Changing a nanobody against a deazaflavin-dependent oxidoreductase

The target is a deazaflavin-dependent oxidoreductase of the nitroreductase family, from Actinomycetota.

Target sequence: MTGPDNSQVIAEFRANSGRLGGPLAGTPVLLLHHVGARTGTRRVTPLVYSCHAGDRVVVVASNGGEPSDPAWLHNLRTHPDAAVEIGTDVVAVHAAEAGGGERDELWQEVVARYPDVGRFGSRTDRPIPLVVLRRIPAPAEAGSRVVVGGCL

Starting nanobody, numbered sequentially along the chain: QVQLVESGGGLVQPGGSLRLSCAASGFTFSTYDMGWFRQDPGKEREFVAALLPELGRTAYADSVKGRFTISRDNAKNTLYLQMNNPKPEDTAVYYCARPRGNGIILYPRYVDYWGQGTQVTVSS

Co-folded model of the target and the binder:
């Protein structure tokens, strides 16, 4: 998915209200804005996401099946207050890795929606981290809540 | 020297309008993300709106979306906040802000430069 030049994917995303064509047509993608853990430099990374109960957006740190964690995960561990572009909106989010039973439930939901993620998990000894993004500040109660990306 | 000077605050009635200005100097105005924050006494500064030139986008706190509009005039090095249909809850000191070049303007901890602030009071 991110094998091609990320700059090209980012430009397409922004030109088409957050939609991508070709193999990613219809796939929910966000642009994660994250801060380099050592450099302090803002970086932008396109990620496939999924919506889950409790206003949770999940992104998967599969790193294309590579054995090490992707750089954006290390950055979020250090600087968990981040932002996402979804569609044409820019939204402040807090990032937290899912653990324990929550991680197990989310993993089953993610693999059901994205079976290739399950294949990556079976190819590596490391558990693939799941990162939960939640809007900051938390959305208001139902009725007047603005929903972004179908789940934020 | 980076300087940010807010003006245009004052008393406004609910349902009225007010436009805040921020005169900026000492940096390349057109290229930096900039934003507005506000603060009640004894509380932390709260994000209100941001203008993101690289993205060609704006961002707003949920509490002001649809009522406030951030804009700029690059020829005048001036950032604006148009406050339409203000509510008593919008009463605060409003600050113009510029982040460090690699900061996320949505968070006050990434802001390097603040103006001195301008008071907005929405009568009840």
């Amino acid at each position: 998915m991110t094998g091609p030049d990320n700059s090209q994917v980012i430009a397409e995303f922004r030109a088409n209200s957050g939609r991508l064509g070709g193999p990613l047509a219809g796939t929910p993608v966000l642009l994660l804005h994250h801060v380099g853990a050592r450099t302090g430099t803002r970086r932008v990374t396109p990620l496939v996401y999924s919506c889950h109960a409790g206003d949770r957006v999940v992104v998967v740190a599969s790193n294309g099946g590579e054995p090490s964690d992707p750089a954006w995960l290390h950055n979020l561990r250090t600087h968990p207050d981040a932002a996402v572009e979804i569609g044409t909106d820019v939204v402040a989010v807090h990032a937290a890795e899912a653990g324990g039973g929550e991680r197990d439930e989310l993993w089953q939901e993610v693999v059901a929606r994205y079976p290739d993620v399950g294949r990556f998990g079976s190819r590596t000894d490391r558990p693939i981290p799941l990162v939960v993004l939640r809007r900051i500040p938390a959305p208001a109660e139902a009725g007047s809540r603005v929903v972004v990306g179908g789940c934020l | 020297q980076v300087q940010l000077v807010e003006s245009g605050g004052g008393l406004v009635q609910p349902g009225g309008s007010l436009r805040l200005s921020c005169a900026a100097s000492g940096f390349t105005f057109s290229t930096y993300d900039m934003g507005w924050f506000r603060q009640d006494p004894g509380k932390e500064r709260e994000f209100v709106a941001a203008l993101l030139p690289e993205l060609g986008r704006t961002a707003y706190a949920d509490s002001v979306k649809g009522r406030f509009t951030i804009s700029r005039d690059n020829a005048k090095n001036t950032l604006y906040l148009q406050m339409n249909n203000p509510k008593p809850e919008d009463t605060a000191v409003y600050y113009c802000a510029r982040p460090r070049g690699n900061g996320i303007i949505l968070y006050p901890r990434y802001v390097d430069y603040w103006g001195q602030g301008t008071q907005v009071t929405v009568s009840s």

All structures and binding effects here are computed predictions, not measurements.

1. Is the binder improved by L52F, in CDR2? The starting design has no reliable placement on the target, so L52 has no contacts to describe. Prediction: It appears so, by a wide margin. F52 rests against the target's V90, and the larger ring plausibly gives the loop a hydrophobic foothold. This variant becomes the working design.

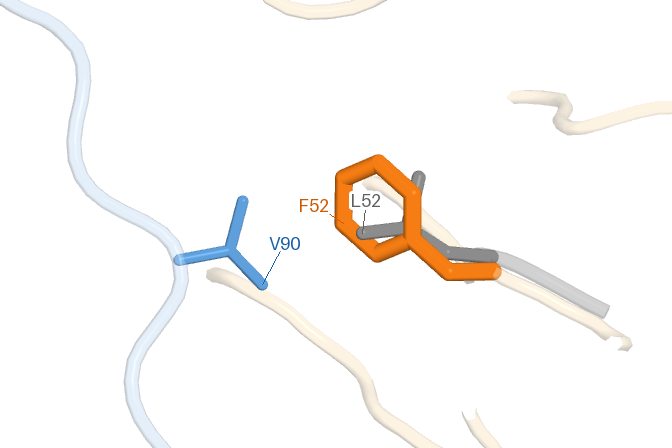
L52F beside the target's V90, with the old side chain in gray, the new one in orange and the target residue in blue. Each close-up shows one of several predicted models, with close polar atoms joined by dashes; a bond that most other predictions lack is treated as absent in the text.

2. Do L55F and Y110P together make the binder less effective? L55, in CDR2, lies against the target's R14 and E85, while Y110, in CDR3, touches its V35 and hydrogen-bonds to its D81 backbone. Prediction: Yes, far less effective. The variant finds no dependable position and is dropped. Phenylalanine may crowd its site, or proline may distort CDR3, but this round cannot separate the two.

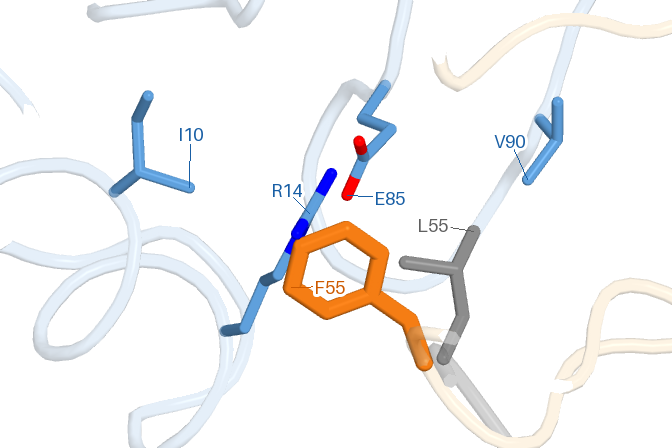
L55F overlaid on the earlier pose, with target residues I10, R14, E85 and V90.

3. Does L106F help or hurt, at a CDR3 leucine that touches the target's A92? Prediction: It helps greatly. F106 spreads across the target's A83, V90, V91 and A92, and fuller coverage of this nonpolar patch probably explains the gain. The binder's Y110 loses its hydrogen bond to the target's D81 backbone, evidently an affordable loss. The change is kept.

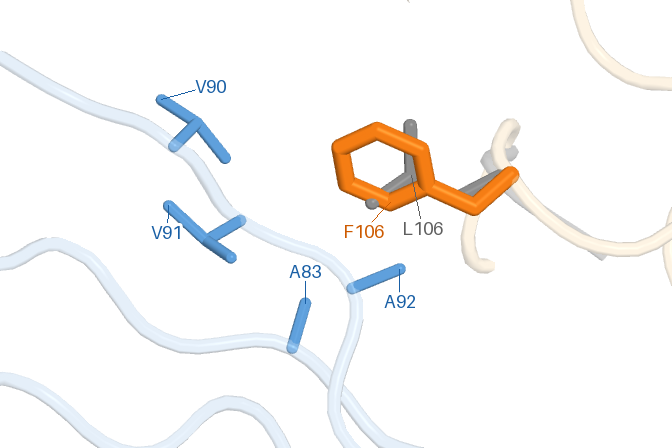
L106F among target residues A83, V90, V91 and A92.

4. Briefly, what does G103V do to binding, where the CDR3 glycine only grazes the target's R42? Prediction: It impairs it severely. No clear binding position emerges, so glycine stays. Valine branches close to the backbone and may restrict the loop's shape, though the contacts alone do not explain the loss.

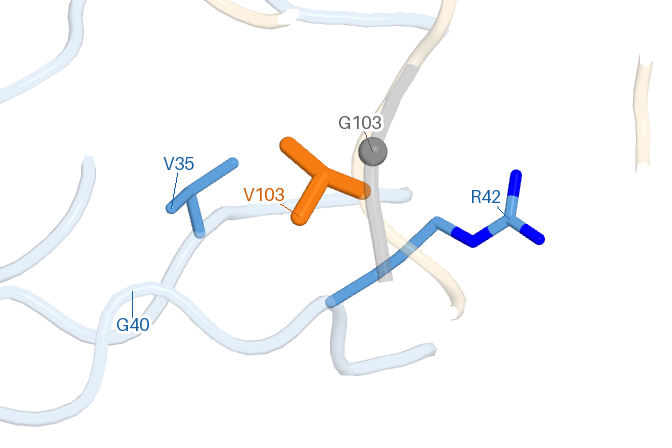
G103V with target residues V35, G40 and R42.

5. Would Y107V make the binder better? This CDR3 tyrosine lies against the target's D81, A82 and I136 and hydrogen-bonds to the backbone of its A82 and V93. Prediction: Probably not; it looks much worse. The binder cannot be placed with confidence, likely because valine has neither the ring's reach nor its hydroxyl. Tyrosine is retained.

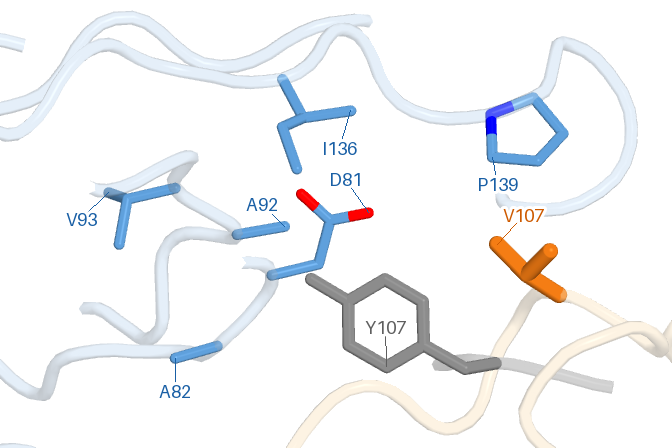
Y107V with target residues including D81, A82, V93 and I136.

6. What is the verdict on L55I with N102G: a help, a hindrance or neither? L55 touches the target's R14 and E85, and N102, in CDR3, touches its T41 and hydrogen-bonds to its G40 backbone. Prediction: A help. I55 sits against the target's E85 and V90, while G102 only brushes its V35, G40, T41 and R42. The binder's E54 also gains a salt bridge to the target's R14. Isoleucine may leave room for that bridge, and glycine may relax CDR3, but neither can be credited alone. Both join the working design.

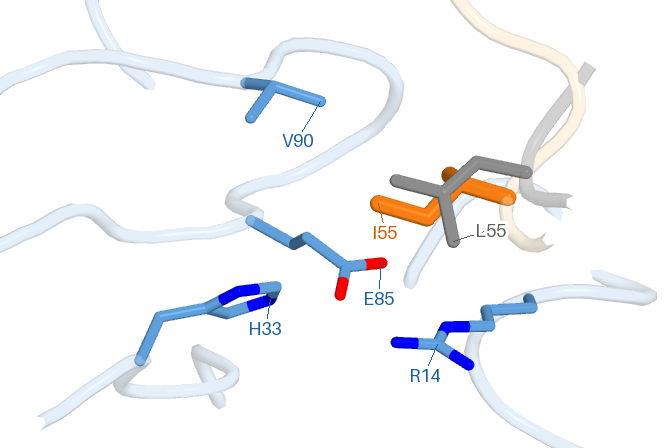
L55I with target residues R14, H33, E85 and V90.

7. Is the binder improved by R57K, at a CDR2 arginine that leans on the target's T88? Prediction: It appears not; binding is about the same. K57 makes only glancing contact with the target's T88 and V90, and the binder's I55 comes away from V90. Either long, positive side chain seems acceptable here, and the working design keeps arginine.

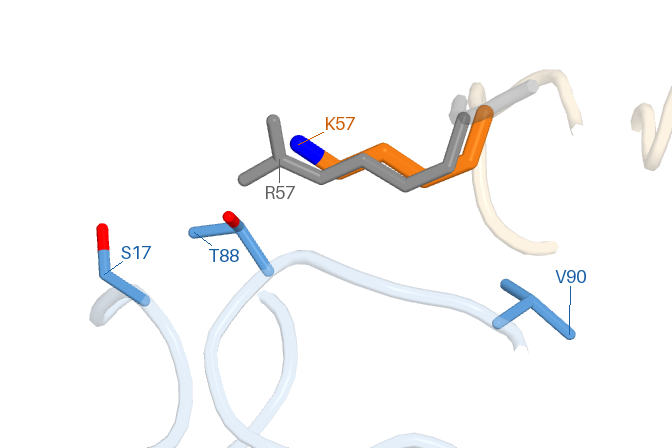
R57K with target residues S17, T88 and V90.

8. Do F52I and G103W render the binder less effective? F52 rests on the target's V90, and G103 lightly touches its R42. Prediction: Yes, much less effective. No convincing complex forms, and neither change is kept. Losing the ring at 52 could remove a foothold, and tryptophan could be too bulky at 103; either might be responsible.

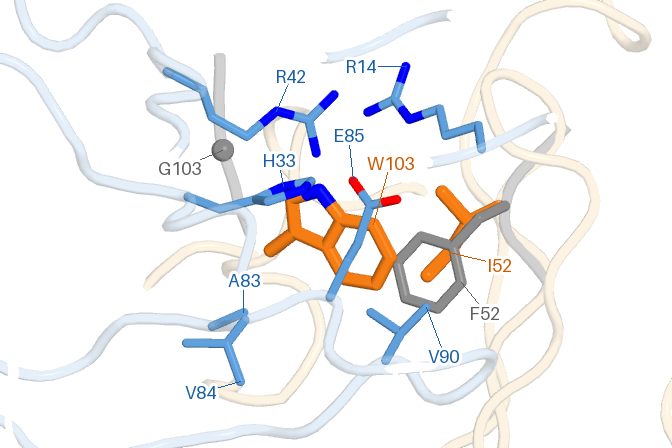
G103W and F52I overlaid on the earlier pose, with target residues including H33, R42, E85 and V90.

9. Do E54D and A59F, both in CDR2, help or hurt? E54 forms the salt bridge to the target's R14, and A59 just reaches its V90. Prediction: They hurt badly. The variant has no trustworthy placement and is set aside. Aspartate keeps the charge but may be too short for the bridge, while phenylalanine may not fit where alanine does. Their separate effects are unknown.

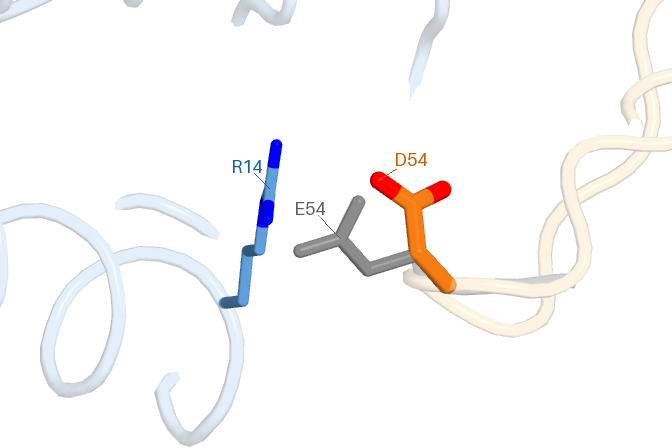
E54D overlaid on the earlier pose, with the target's R14.

10. In short, how does Y107V affect binding now that the working design carries I55 and G102? The tyrosine still contacts the target's D81, A82 and I136, with hydrogen bonds to the backbone of A82 and V93. Prediction: It impairs it greatly. This time the binder can be placed, but V107 touches only the target's D81, the hydrogen bonds are gone, and the binder's I55 loses the target's V90. Tyrosine stays, its reach and bonding apparently important in both backgrounds.

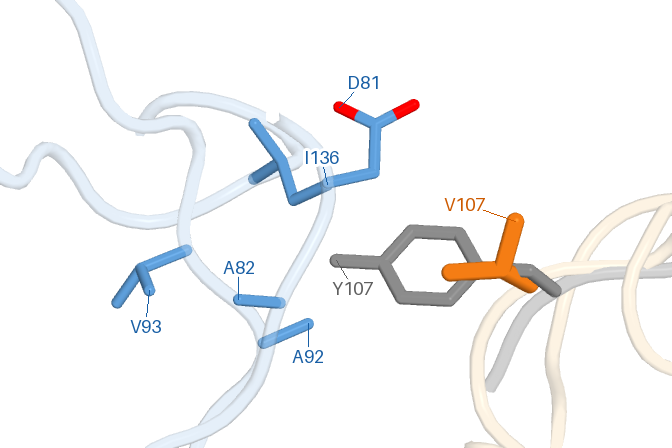
Y107V with target residues D81, A82, A92, V93 and I136.

11. Would E54Y with I55Y make the binder better? E54 pairs with the target's R14, and I55 nestles against its E85 and V90. Prediction: Probably not; it looks far worse. The binder has no well-defined position, and the pair is discarded. Removing the negative charge, crowding CDR2 with neighbouring rings, or both could account for this.

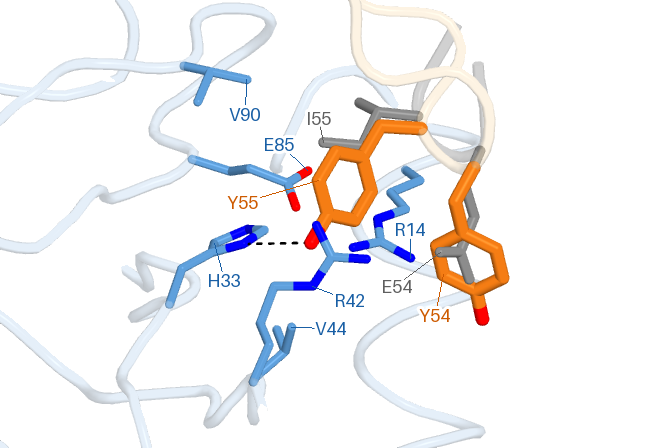
I55Y and E54Y with target residues including R14, R42, E85 and V90.

12. Is F106L a help, a hindrance or neither? It restores the original leucine where phenylalanine covers the target's A83, V90, V91 and A92. Prediction: A major hindrance. L106 reaches only A92. Elsewhere, the binder's I55 slips off the target's V90, and the binder's K65 comes close to the target's R135, a like charge. The result mirrors round 3 and supports the idea that this patch needs a broad ring, so F106 remains.

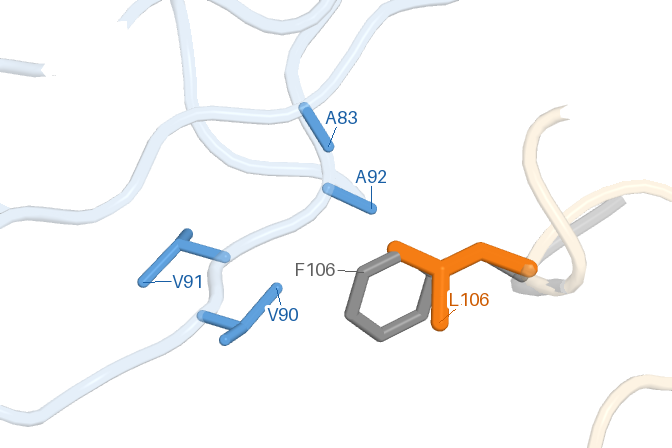
F106L with target residues A83, V90, V91 and A92.

13. Is the binder improved by G103L, at the glycine that skims the target's R42? Prediction: It appears not; binding hardly changes. L103 meets the target's V35 and T41, and the binder's E54 gains a salt bridge to the target's R42. The contacts do not explain why this brings no benefit, and glycine is kept. Since leucine fits, size alone cannot explain round 4. Valine's branching may matter, or the glycine now at 102 may make the loop more forgiving.

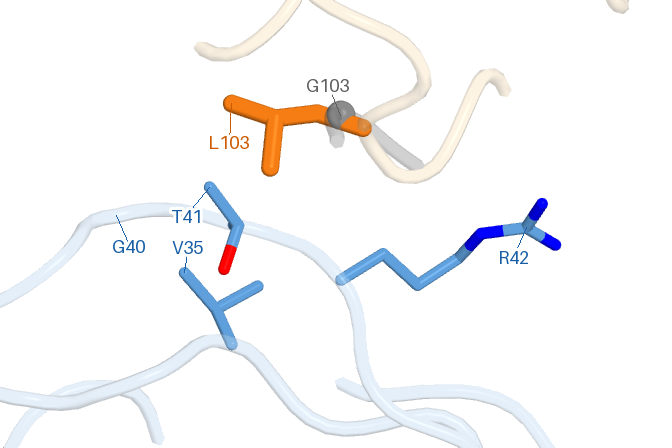
G103L with target residues V35, G40, T41 and R42.

14. Does I55E make the binder less effective, given that the isoleucine lies against the target's E85 and V90? Prediction: Yes, far less effective. The binder adopts a different pose, in which E55 has no lasting contact with the target. A carboxylate is probably repelled by the target's E85 and poorly matched to its nonpolar V90. The working design keeps isoleucine.

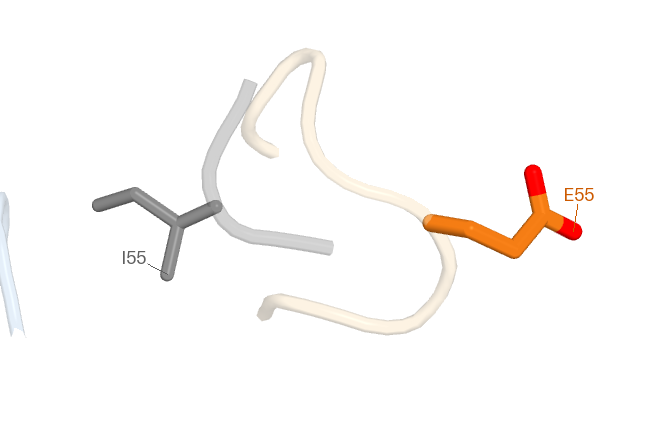
I55E, with the earlier binder overlaid on the variant's pose and no target residue near enough to draw.

15. Do F52Y and E54I help or hurt? F52 touches the target's V90, and E54 bridges to its R14. Prediction: They hurt a great deal. The variant lacks a reliable binding position and is not kept. Isoleucine cannot form the salt bridge, and tyrosine's hydroxyl may be unwelcome beside V90, but the round does not show which matters more.

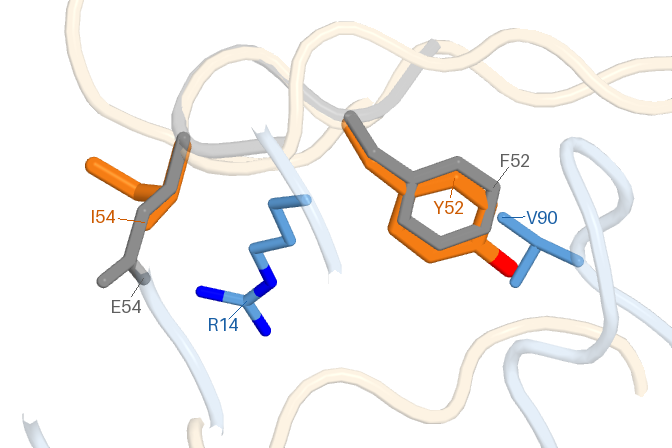
E54I and F52Y overlaid on the earlier pose, with target residues R14 and V90.

The best design overall is the working design from round 6. It carries L52F, L55I, N102G and L106F, has a confidently modelled interface, and is predicted to bind far better than the start.

Final sequence: QVQLVESGGGLVQPGGSLRLSCAASGFTFSTYDMGWFRQDPGKEREFVAALFPEIGRTAYADSVKGRFTISRDNAKNTLYLQMNNPKPEDTAVYYCARPRGGGIIFYPRYVDYWGQGTQVTVSS

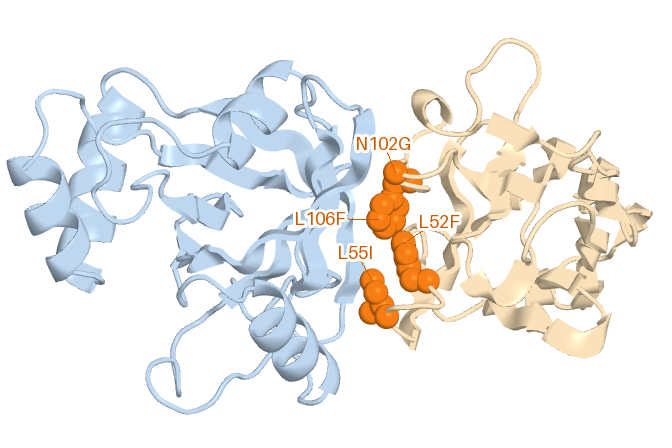
The whole final complex, with the target in pale blue, the binder in pale orange and the side chains that differ from the start as orange spheres.

What does this target want from a binder? The predictions favor hydrophobic coverage around the target's V90, with phenylalanine preferred to leucine at binder positions 52 and 106. They also favor tyrosine at 107, which reaches the target's I136 and hydrogen-bonds to the target backbone. Single changes support each of these choices.

In CDR2, the predictions favor a medium-sized nonpolar residue such as isoleucine at 55 and a glutamate at 54 facing the target's R14, although position 54 is only ever changed alongside another. The modelled interface also includes salt bridges from the binder's D33 and D62 to the target's R42 and R135 respectively, and the binder's I104 against the target's H33, V35 and A82. No round tests these three binder positions.

Lysine at binder position 57 and leucine at 103 look tolerable but bring no predicted gain. The predictions argue against shrinking the rings at 106 and 107, placing a negative charge at 55, and using valine at 103, at least beside N102. Aromatic residues at 55, phenylalanine at 59, tryptophan at 103 and proline at 110 also deserve caution, though that evidence comes only from paired changes.